User: The target is thioredoxin domain-containing protein 12-like, from Psyllidae.

Target sequence: MFYRNVLAAVCVLCVVSCQGDLSRGFGGHINWKSLDAGLQAAKTSGKPLMVLIHKSYCAACHELSPKFAASPEIAELAPKFEMVNISDDEEPQDPKYAPDGDYVPRILYFGPQGEPKSQVFNAKSPQVYRHYYYDVPSIVQAMKSALN

Starting minibinder: NKRIKIIIFILKKIYKKLMKMAKKKGLSKEEMEFIRGIFLAEFDNMMNKILNSKDENELTPKDKEEMREIERKMRRYVREIIEEKREEQ

A model of the two together, with the target as the first chain:
């Protein structure tokens, strides 16, 4: 009994170490997944996806990540989504992940079957840069909108 | 590289024009910071694309089109902020 619990804990640590730090500064307390894992998890859980796309060279991304990671509101909302972290060459070619351009950071929302939630966008930029976020309140507003 | 220097010069000119327009229209410090963030995102993205290019030494038609699109989108974004402020009265 106790032996199984110790092995499970070790296996979880091994999986995290082997996959690297998927949080990439956006909060290690969030259960970040790759795109493929997130899509599969969403089908099983029935949760929507929140897909974060960023680049290692991106100054705006580095300015956002500590604010994102420190937000108690984002931490409270994150378990209601399959949270996907996509960086650099992990970005897919499918245009639904760049609906209004390939700028970074982008935050996009999808239903459990991978269908885009195009009605969810940053209210501060409704016509262009619709999925660019720089502030936590706008991210929280969009996360709440995606749950409706 | 001459191509890279010209692109940086043009992008900086675009930025200066956008910030001048934003300041003239009375955008707040926070709103101007948001515009700066988007410009940095576009600048970094374009620099990454160019640095992954081969031995291009001259400004290409694709470079010009991309910079025009950046300026067009960002000017539209600044106008969007200005119109939102009018509606808040």
């Amino acid at each position: 009994m106790f032996y199984r619990n110790v092995l499970a804990a070790v296996c979880v640590l091994c999986v995290v170490s082997c996959q690297g730090d998927l949080s990439r500064g956006f909060g290690g307390h969030i259960n970040w997944k790759s795109l493929d894992a997130g899509l599969q998890a969403a089908k099983t859980s029935g949760k929507p996806l929140m897909v974060l796309i960023h680049k290692s060279y991106c100054a705006a991304c580095h300015e956002l990540s500590p604010k994102f990671a420190a937000s108690p509101e984002i931490a409270e909302l994150a378990p209601k989504f399959e949270m996907v972290n996509i960086s650099d060459d992990e970005e897919p070619q499918d245009p639904k992940y760049a609906p209004d351009g390939d700028y970074v950071p982008r935050i996009l929302y999808f239903g459990p079957q991978g269908e885009p939630k195009s009605q969810v966008f940053n209210a501060k930029s409704p016509q262009v840069y619709r999925h660019y976020y720089y502030d936590v309140p706008s991210i929280v507003q969009a996360m709440k909108s995606a749950l409706n | 590289n001459k191509r890279i220097k010209i692109i940086i010069f043009i992008l900086k000119k675009i930025y200066k024009k956008l910030m001048k327009m934003a300041k003239k229209k009375g955008l707040s410090k926070e709103e101007m910071e948001f515009i700066r963030g988007i410009f940095l995102a576009e600048f970094d993205n374009m620099m990454n694309k160019i640095l992954n290019s081969k031995d291009e030494n001259e400004l290409t038609p694709k470079d010009k089109e991309e910079m025009r699109e950046i300026e067009r989108k960002m000017r539209r974004y600044v106008r969007e902020i200005i119109e939102e402020k009018r509606e808040e009265q």

Advisor: All structures and outcomes here are computed predictions, not assay measurements.

User: The first step is I38→T in the binder. What happens?

Advisor: I38, on helix 2, rests against the target's Y129 and Y132. The mutation is predicted to be damaging, so the starting design remains the reference, the best design so far. No reliable bound arrangement emerges. A polar hydroxyl probably suits these two aromatic rings less well than a hydrocarbon side chain does.

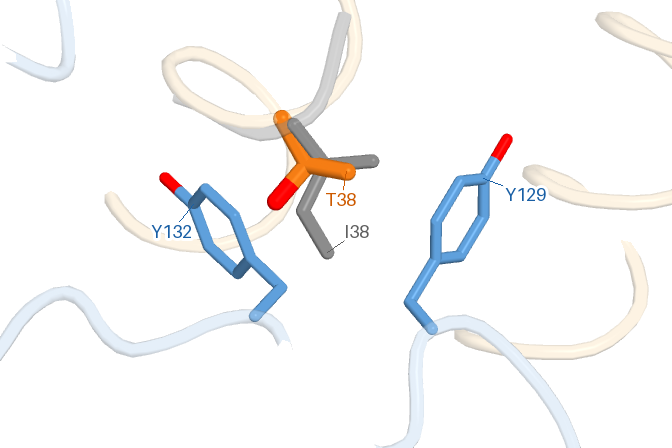
I38→T overlaid on the reference pose near target Y129 and Y132, with the old side chain gray, the new one orange and target residues blue. Only one of the repeated predictions is pictured each time, with dashes for its possible hydrogen bonds; the description keeps to bonds found in a majority of the models.

User: What about E42→Q?

Advisor: E42, on helix 2, lies against target Y129 and hydrogen-bonds to it. Computed binding goes down sharply, and E42 stays. The variant cannot be placed with confidence. Glutamine is almost the same size, which suggests that the carboxylate matters, perhaps as the stronger acceptor for the tyrosine hydroxyl.

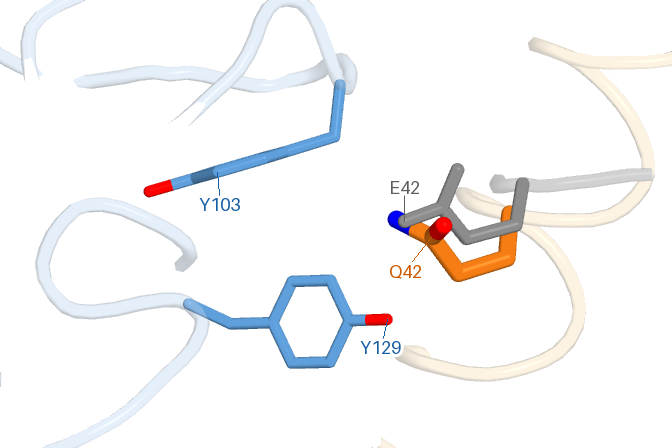
E42→Q beside target Y103 and Y129.

User: How does M74→R fare?

Advisor: M74 reaches target Y129 from helix 3. Arginine comes out behind in the prediction and is dropped. There is no dependable model of the complex, but a charge is probably costly where nonpolar methionine covers the ring.

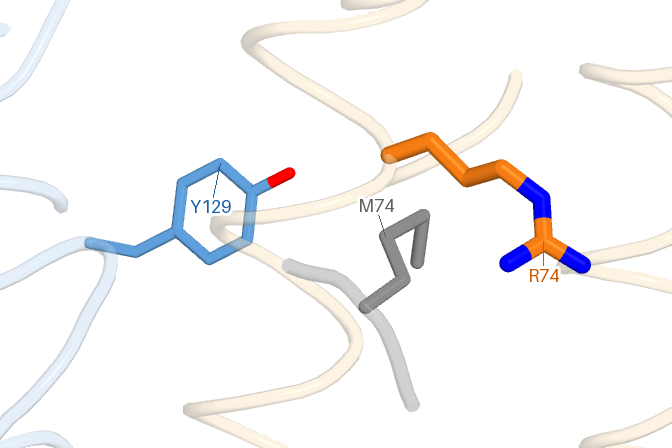
M74→R overlaid on the reference pose, with target Y129.

User: And E33→W together with E80→L?

Advisor: E33, on helix 2, only grazes target Y134. E80, on helix 3, contacts target P126 and Q127 and hydrogen-bonds to the Q127 backbone. The pair is computed to be unfavorable, and neither mutation is kept. The binder's placement becomes uncertain. Tryptophan's bulk or the loss of the hydrogen bond could be responsible, and this step cannot separate them.

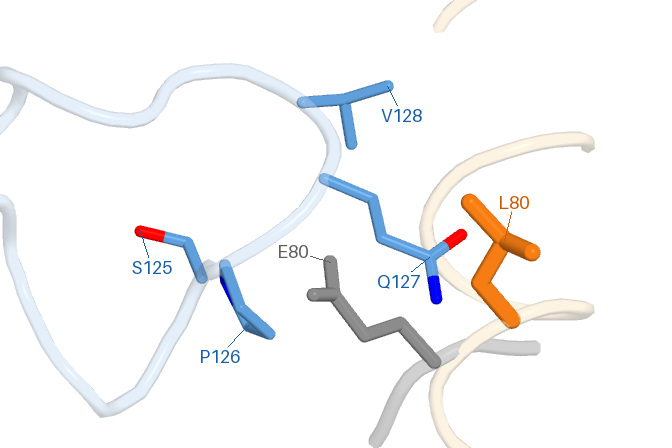
E80→L beside target S125, P126, Q127 and V128.

User: What does R76→Y do?

Advisor: R76, on helix 3, hydrogen-bonds to target Q127 and leans on V128. Tyrosine is predicted to be tolerated, with no gain, so the reference stands. It touches both target residues without the hydrogen bond, suggesting that the bond is dispensable or that ring contact makes up for it.

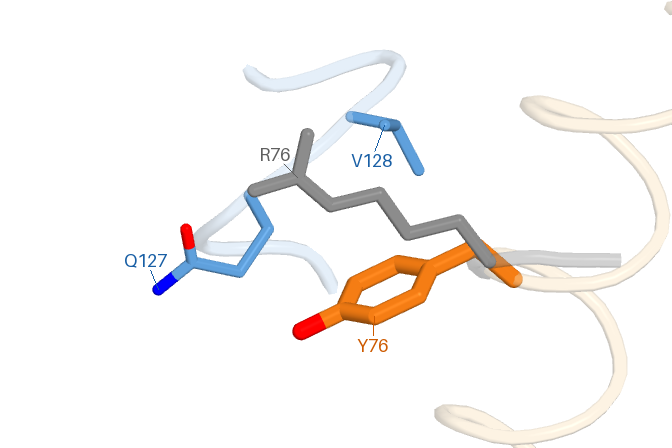
R76→Y with target Q127 and V128.

User: Next is N48→D with K73→R. What is the result?

Advisor: N48, on helix 2, touches target Y57. K73, on helix 3, lies along target Y129 and hydrogen-bonds to the D100 backbone. Computed binding holds level, and the reference is unchanged.

D48 trades target Y57 for a salt bridge with target K55, while R73 keeps the tyrosine contact but loses the hydrogen bond. Nearby contacts shift too, with binder F34 moving from target Y132 to K124. The gains and losses may simply cancel.

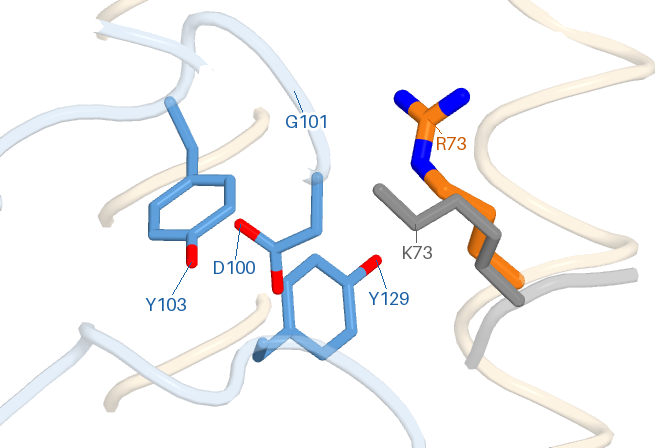
K73→R among target D100, G101, Y103 and Y129.

User: What happens with I70→Q?

Advisor: I70, on helix 3, makes only glancing contact with target Y129. The mutation is predicted to be severely damaging and is discarded. No convincing complex forms, and so slight a contact does not explain the loss. Isoleucine may help hold the binder's helices in position.

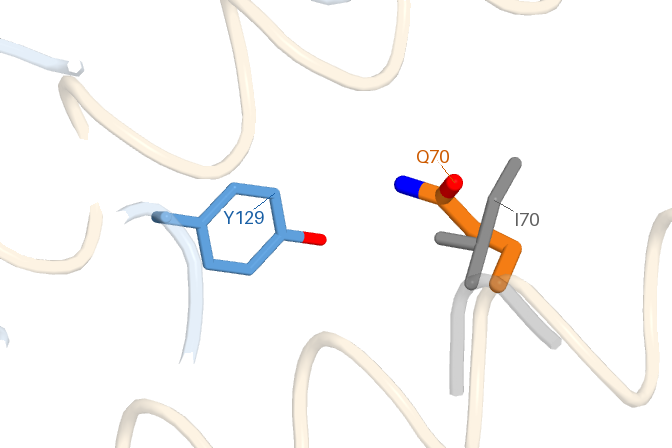
I70→Q overlaid on the reference pose, with target Y129.

User: And D44→A?

Advisor: D44, on helix 2, contacts target Y57 and hydrogen-bonds to the A59 backbone. Alanine comes out about even in the prediction, so D44 stays. The shorter side chain still reaches Y57, and the missing hydrogen bond appears to contribute little.

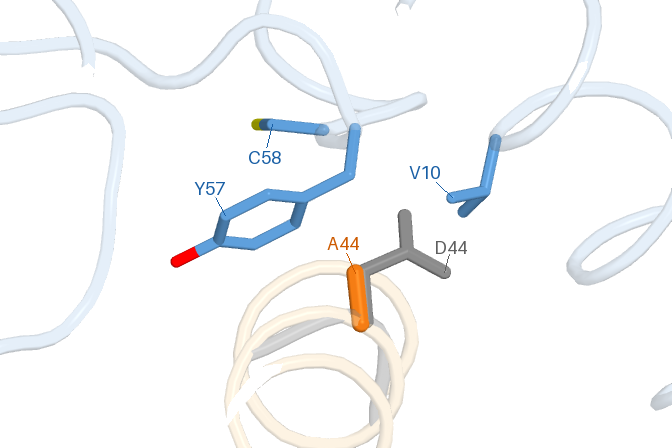
D44→A, with the reference binder overlaid on the new pose, near target V10, Y57 and C58.

User: How about E33→D plus Y77→V?

Advisor: E33 brushes target Y134, while Y77, on helix 3, sits against target S125, V128 and Y129. Computed binding goes down, and both mutations are set aside. The variant has no trustworthy placement. Valine may be too short to span the loop as a ring does, though E33→D could share the blame.

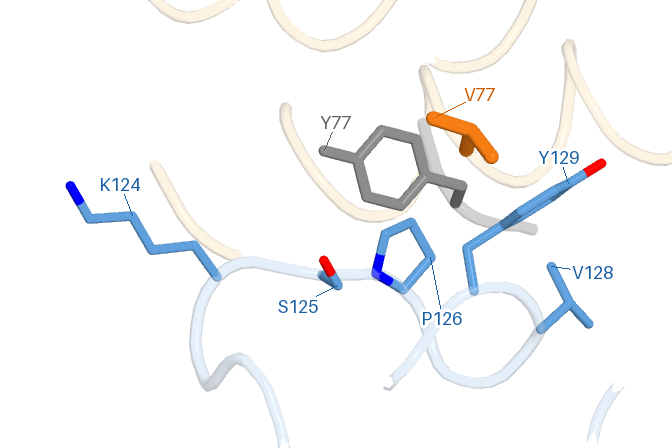
Y77→V facing target K124, S125, P126, V128 and Y129.

User: What comes of N48→H with Y77→F?

Advisor: N48 touches target Y57, and Y77 meets target S125, V128 and Y129. The modelled interface improves, and this variant becomes the reference.

H48 keeps the Y57 contact, and F77 keeps S125 and Y129. Binder F34 also reaches target K124, and binder N45 gains a hydrogen bond to the target's D102 backbone. Histidine may offer Y57 a broader face, while phenylalanine retains a ring without a hydroxyl to bury. Neither mutation can be credited alone.

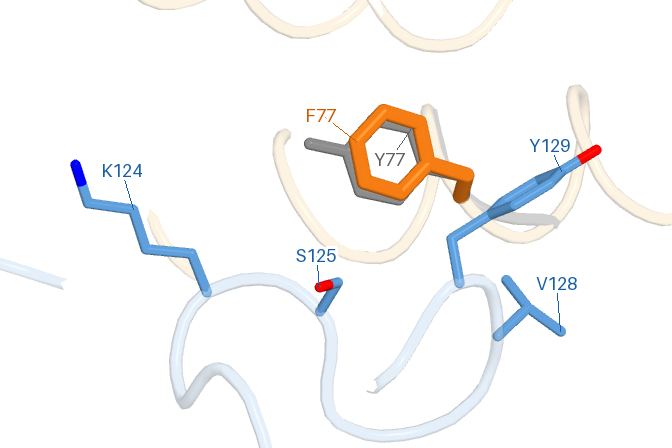
Y77→F facing target K124, S125, V128 and Y129.

User: What about R76→L and E80→L together?

Advisor: Both original side chains hydrogen-bond to target Q127, with R76 also touching target V128 and E80 touching P126. The pair is computed to be neutral and is not adopted.

L76 contacts V128 and L80 contacts Q127. Binder K73 loses its bond to target D100, and binder E33 comes near the like-charged target E63. Nonpolar contact seems able to stand in for the hydrogen bonds. This also casts suspicion on E33→W in the earlier pairing, although the backgrounds differ.

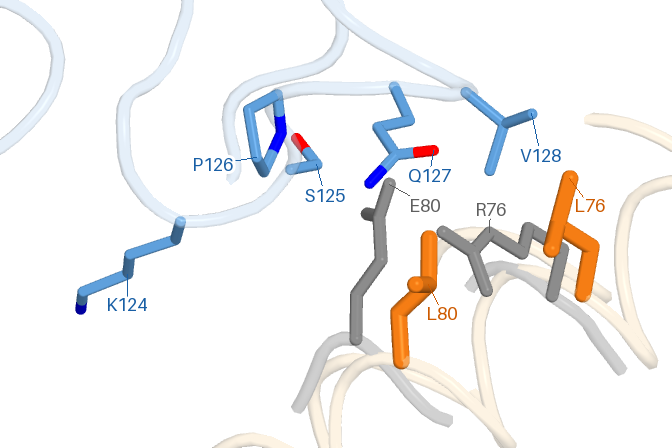
R76→L and E80→L along target K124 to V128.

User: How does N45→F turn out?

Advisor: N45, on helix 2, hydrogen-bonds to both the side chain and the backbone of target D102. The modelled interface deteriorates, so N45 is retained. Phenylalanine touches D102 but makes neither bond, and binder K49 loses its salt bridge to that residue. A nonpolar ring is probably a poor partner for the carboxylate.

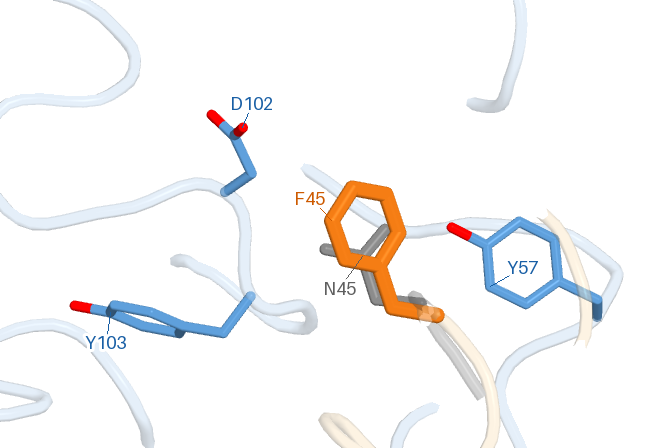
N45→F near target Y57, D102 and Y103.

User: And L40→I?

Advisor: L40, on helix 2, scarcely reaches target E63. The mutation is predicted to be tolerated, leaving the reference as it is. Isoleucine just skims target A59, so exchanging similar side chains at this edge probably matters little.

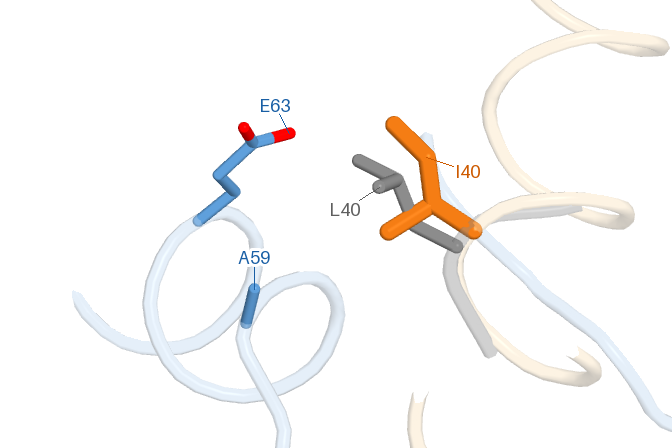
L40→I with target A59 and E63.

User: What does E84→R do?

Advisor: E84, on helix 3, has no lasting contact with the target. Arginine comes out ahead in the prediction and enters the reference. It lies against target K124. Since both are positive, the benefit may come from contact between their long side chains rather than from charge.

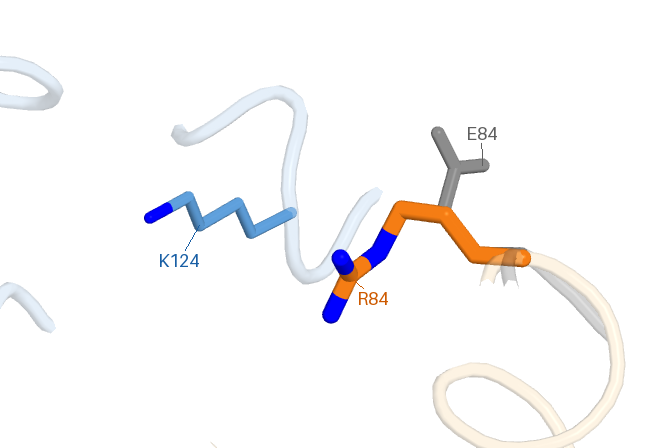
E84→R beside target K124.

User: Next is I38→A with R84→I. How does that go?

Advisor: I38 rests on target Y129 and Y132, and R84 on target K124. The pair is predicted to be advantageous, and both mutations are carried forward.

A38 still touches both tyrosines, and I84 contacts K124 and P126. The binder backbone at 34 and 38 now hydrogen-bonds to target Y132. Binder F77 also reaches Y132 and binder E33 settles against target Y134, although the salt bridge from binder K49 to target D102 is lost. Alanine may let helix 2 sit closer while isoleucine suits the proline, but their effects are not separated.

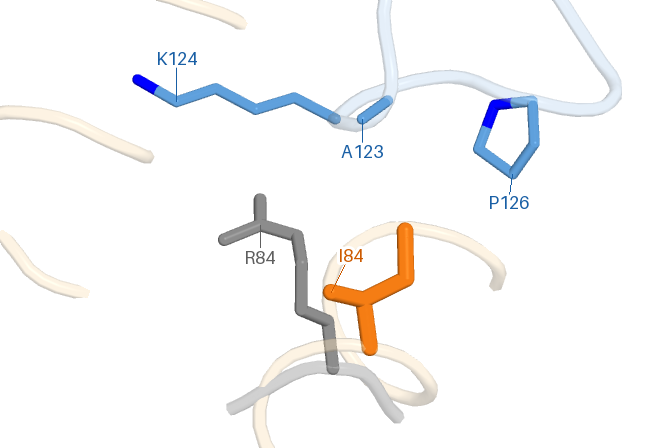
R84→I near target A123, K124 and P126.

User: What about A38→N?

Advisor: A38 fits against target Y129 and Y132, with its backbone bonded to the latter. Asparagine is computed to be strongly unfavorable, so alanine stays. No bound geometry is reliably predicted. Threonine also fares poorly here, whereas isoleucine and alanine are both accommodated, so polarity is a likelier problem than size alone.

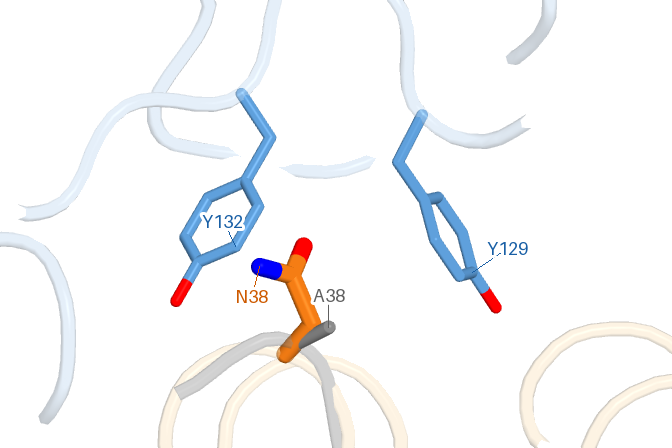
A38→N overlaid on the reference pose, with target Y129 and Y132.

User: And A41→M?

Advisor: A41, on helix 2, only just meets target V104. Computed binding goes up, and M41 joins the reference. Methionine contacts target Y103, V104, P105, Y129 and Y132. Its flexible, nonpolar side chain probably fills a hollow between the target's loops that alanine leaves empty.

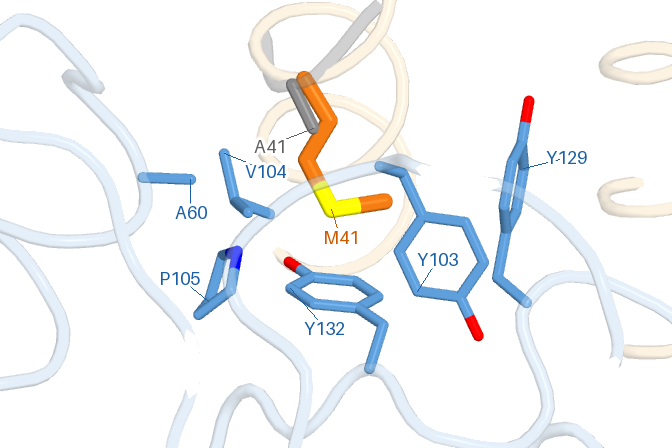
A41→M among target A60, Y103, V104, P105, Y129 and Y132.

User: What happens with E42→L and L51→R?

Advisor: E42 touches and hydrogen-bonds to target Y129, while L51, also on helix 2, has no consistent target contact. The pair comes out far behind in the prediction and is dropped.

L42 still touches Y129 but cannot bond to it, and R51 makes no stable contact. Binder K73 loses contact with target V128, and binder M74 with target Y129. Given E42→Q, the missing carboxylate is the likely cause, though L51→R could also disturb the binder's fold.

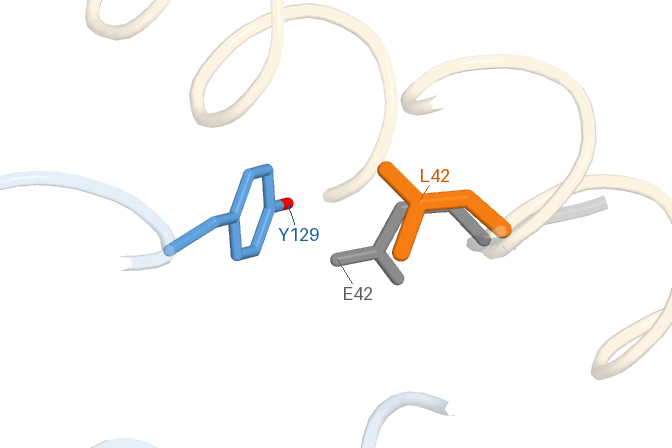
E42→L beside target Y129.

User: How does E80→D fare?

Advisor: In the reference, E80 contacts target S125, Q127 and V128 and hydrogen-bonds to the backbones of the latter two. Computed binding is essentially unchanged, and E80 stays.

Aspartate touches target P126 and Q127 and bonds to Q127, which binder R76 now contacts too. Binder F34 loses its contact with target S125 and its backbone bond to target Y132. This stretch of loop seems to accept several arrangements.

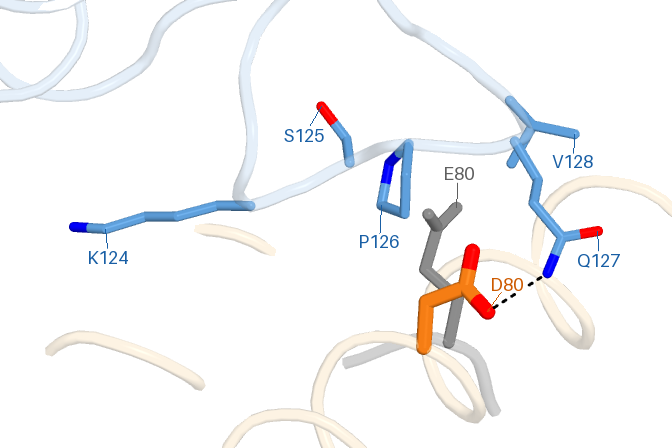
E80→D along target K124 to V128.

User: Which design is best overall?

Advisor: It is the reference reached with A41→M, which comes out far ahead of the start in the prediction and has a confidently modelled interface. Relative to the start, it carries I38→A, A41→M, N48→H, Y77→F and E84→I.

Final sequence: NKRIKIIIFILKKIYKKLMKMAKKKGLSKEEMEFIRGAFLMEFDNMMHKILNSKDENELTPKDKEEMREIERKMRRFVREIIEIKREEQ

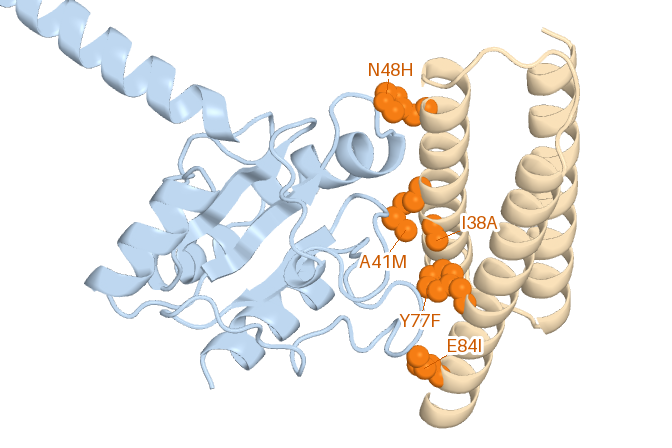
The final complex, with the target pale blue, the binder pale orange and the side chains that differ from the start as orange spheres.

User: What does this target want from a binder?

Advisor: The predictions favor a close, largely nonpolar fit around target Y129 and Y132. On the binder, that means methionine at 41 and 74, a nonpolar residue such as alanine at 38, and probably a ring at 77. Binder F34 adds aromatic contact, though it is never varied. The key polar residue appears to be binder E42, whose carboxylate bonds to target Y129.

Around this center, the predictions favor a hydrogen-bonding side chain at binder 45 for target D102, and one at 84 that reaches target K124, such as isoleucine. Histidine at binder 48 is compatible with target Y57. Binder positions 40, 44, 76 and 80 look more permissive.

The changes to avoid, by these predictions, are polar or charged side chains at binder 38, 70 and 74, loss of the carboxylate at 42, and a nonpolar ring at 45. Tryptophan at 33 and valine at 77 are also suspect, although each appears only alongside another mutation.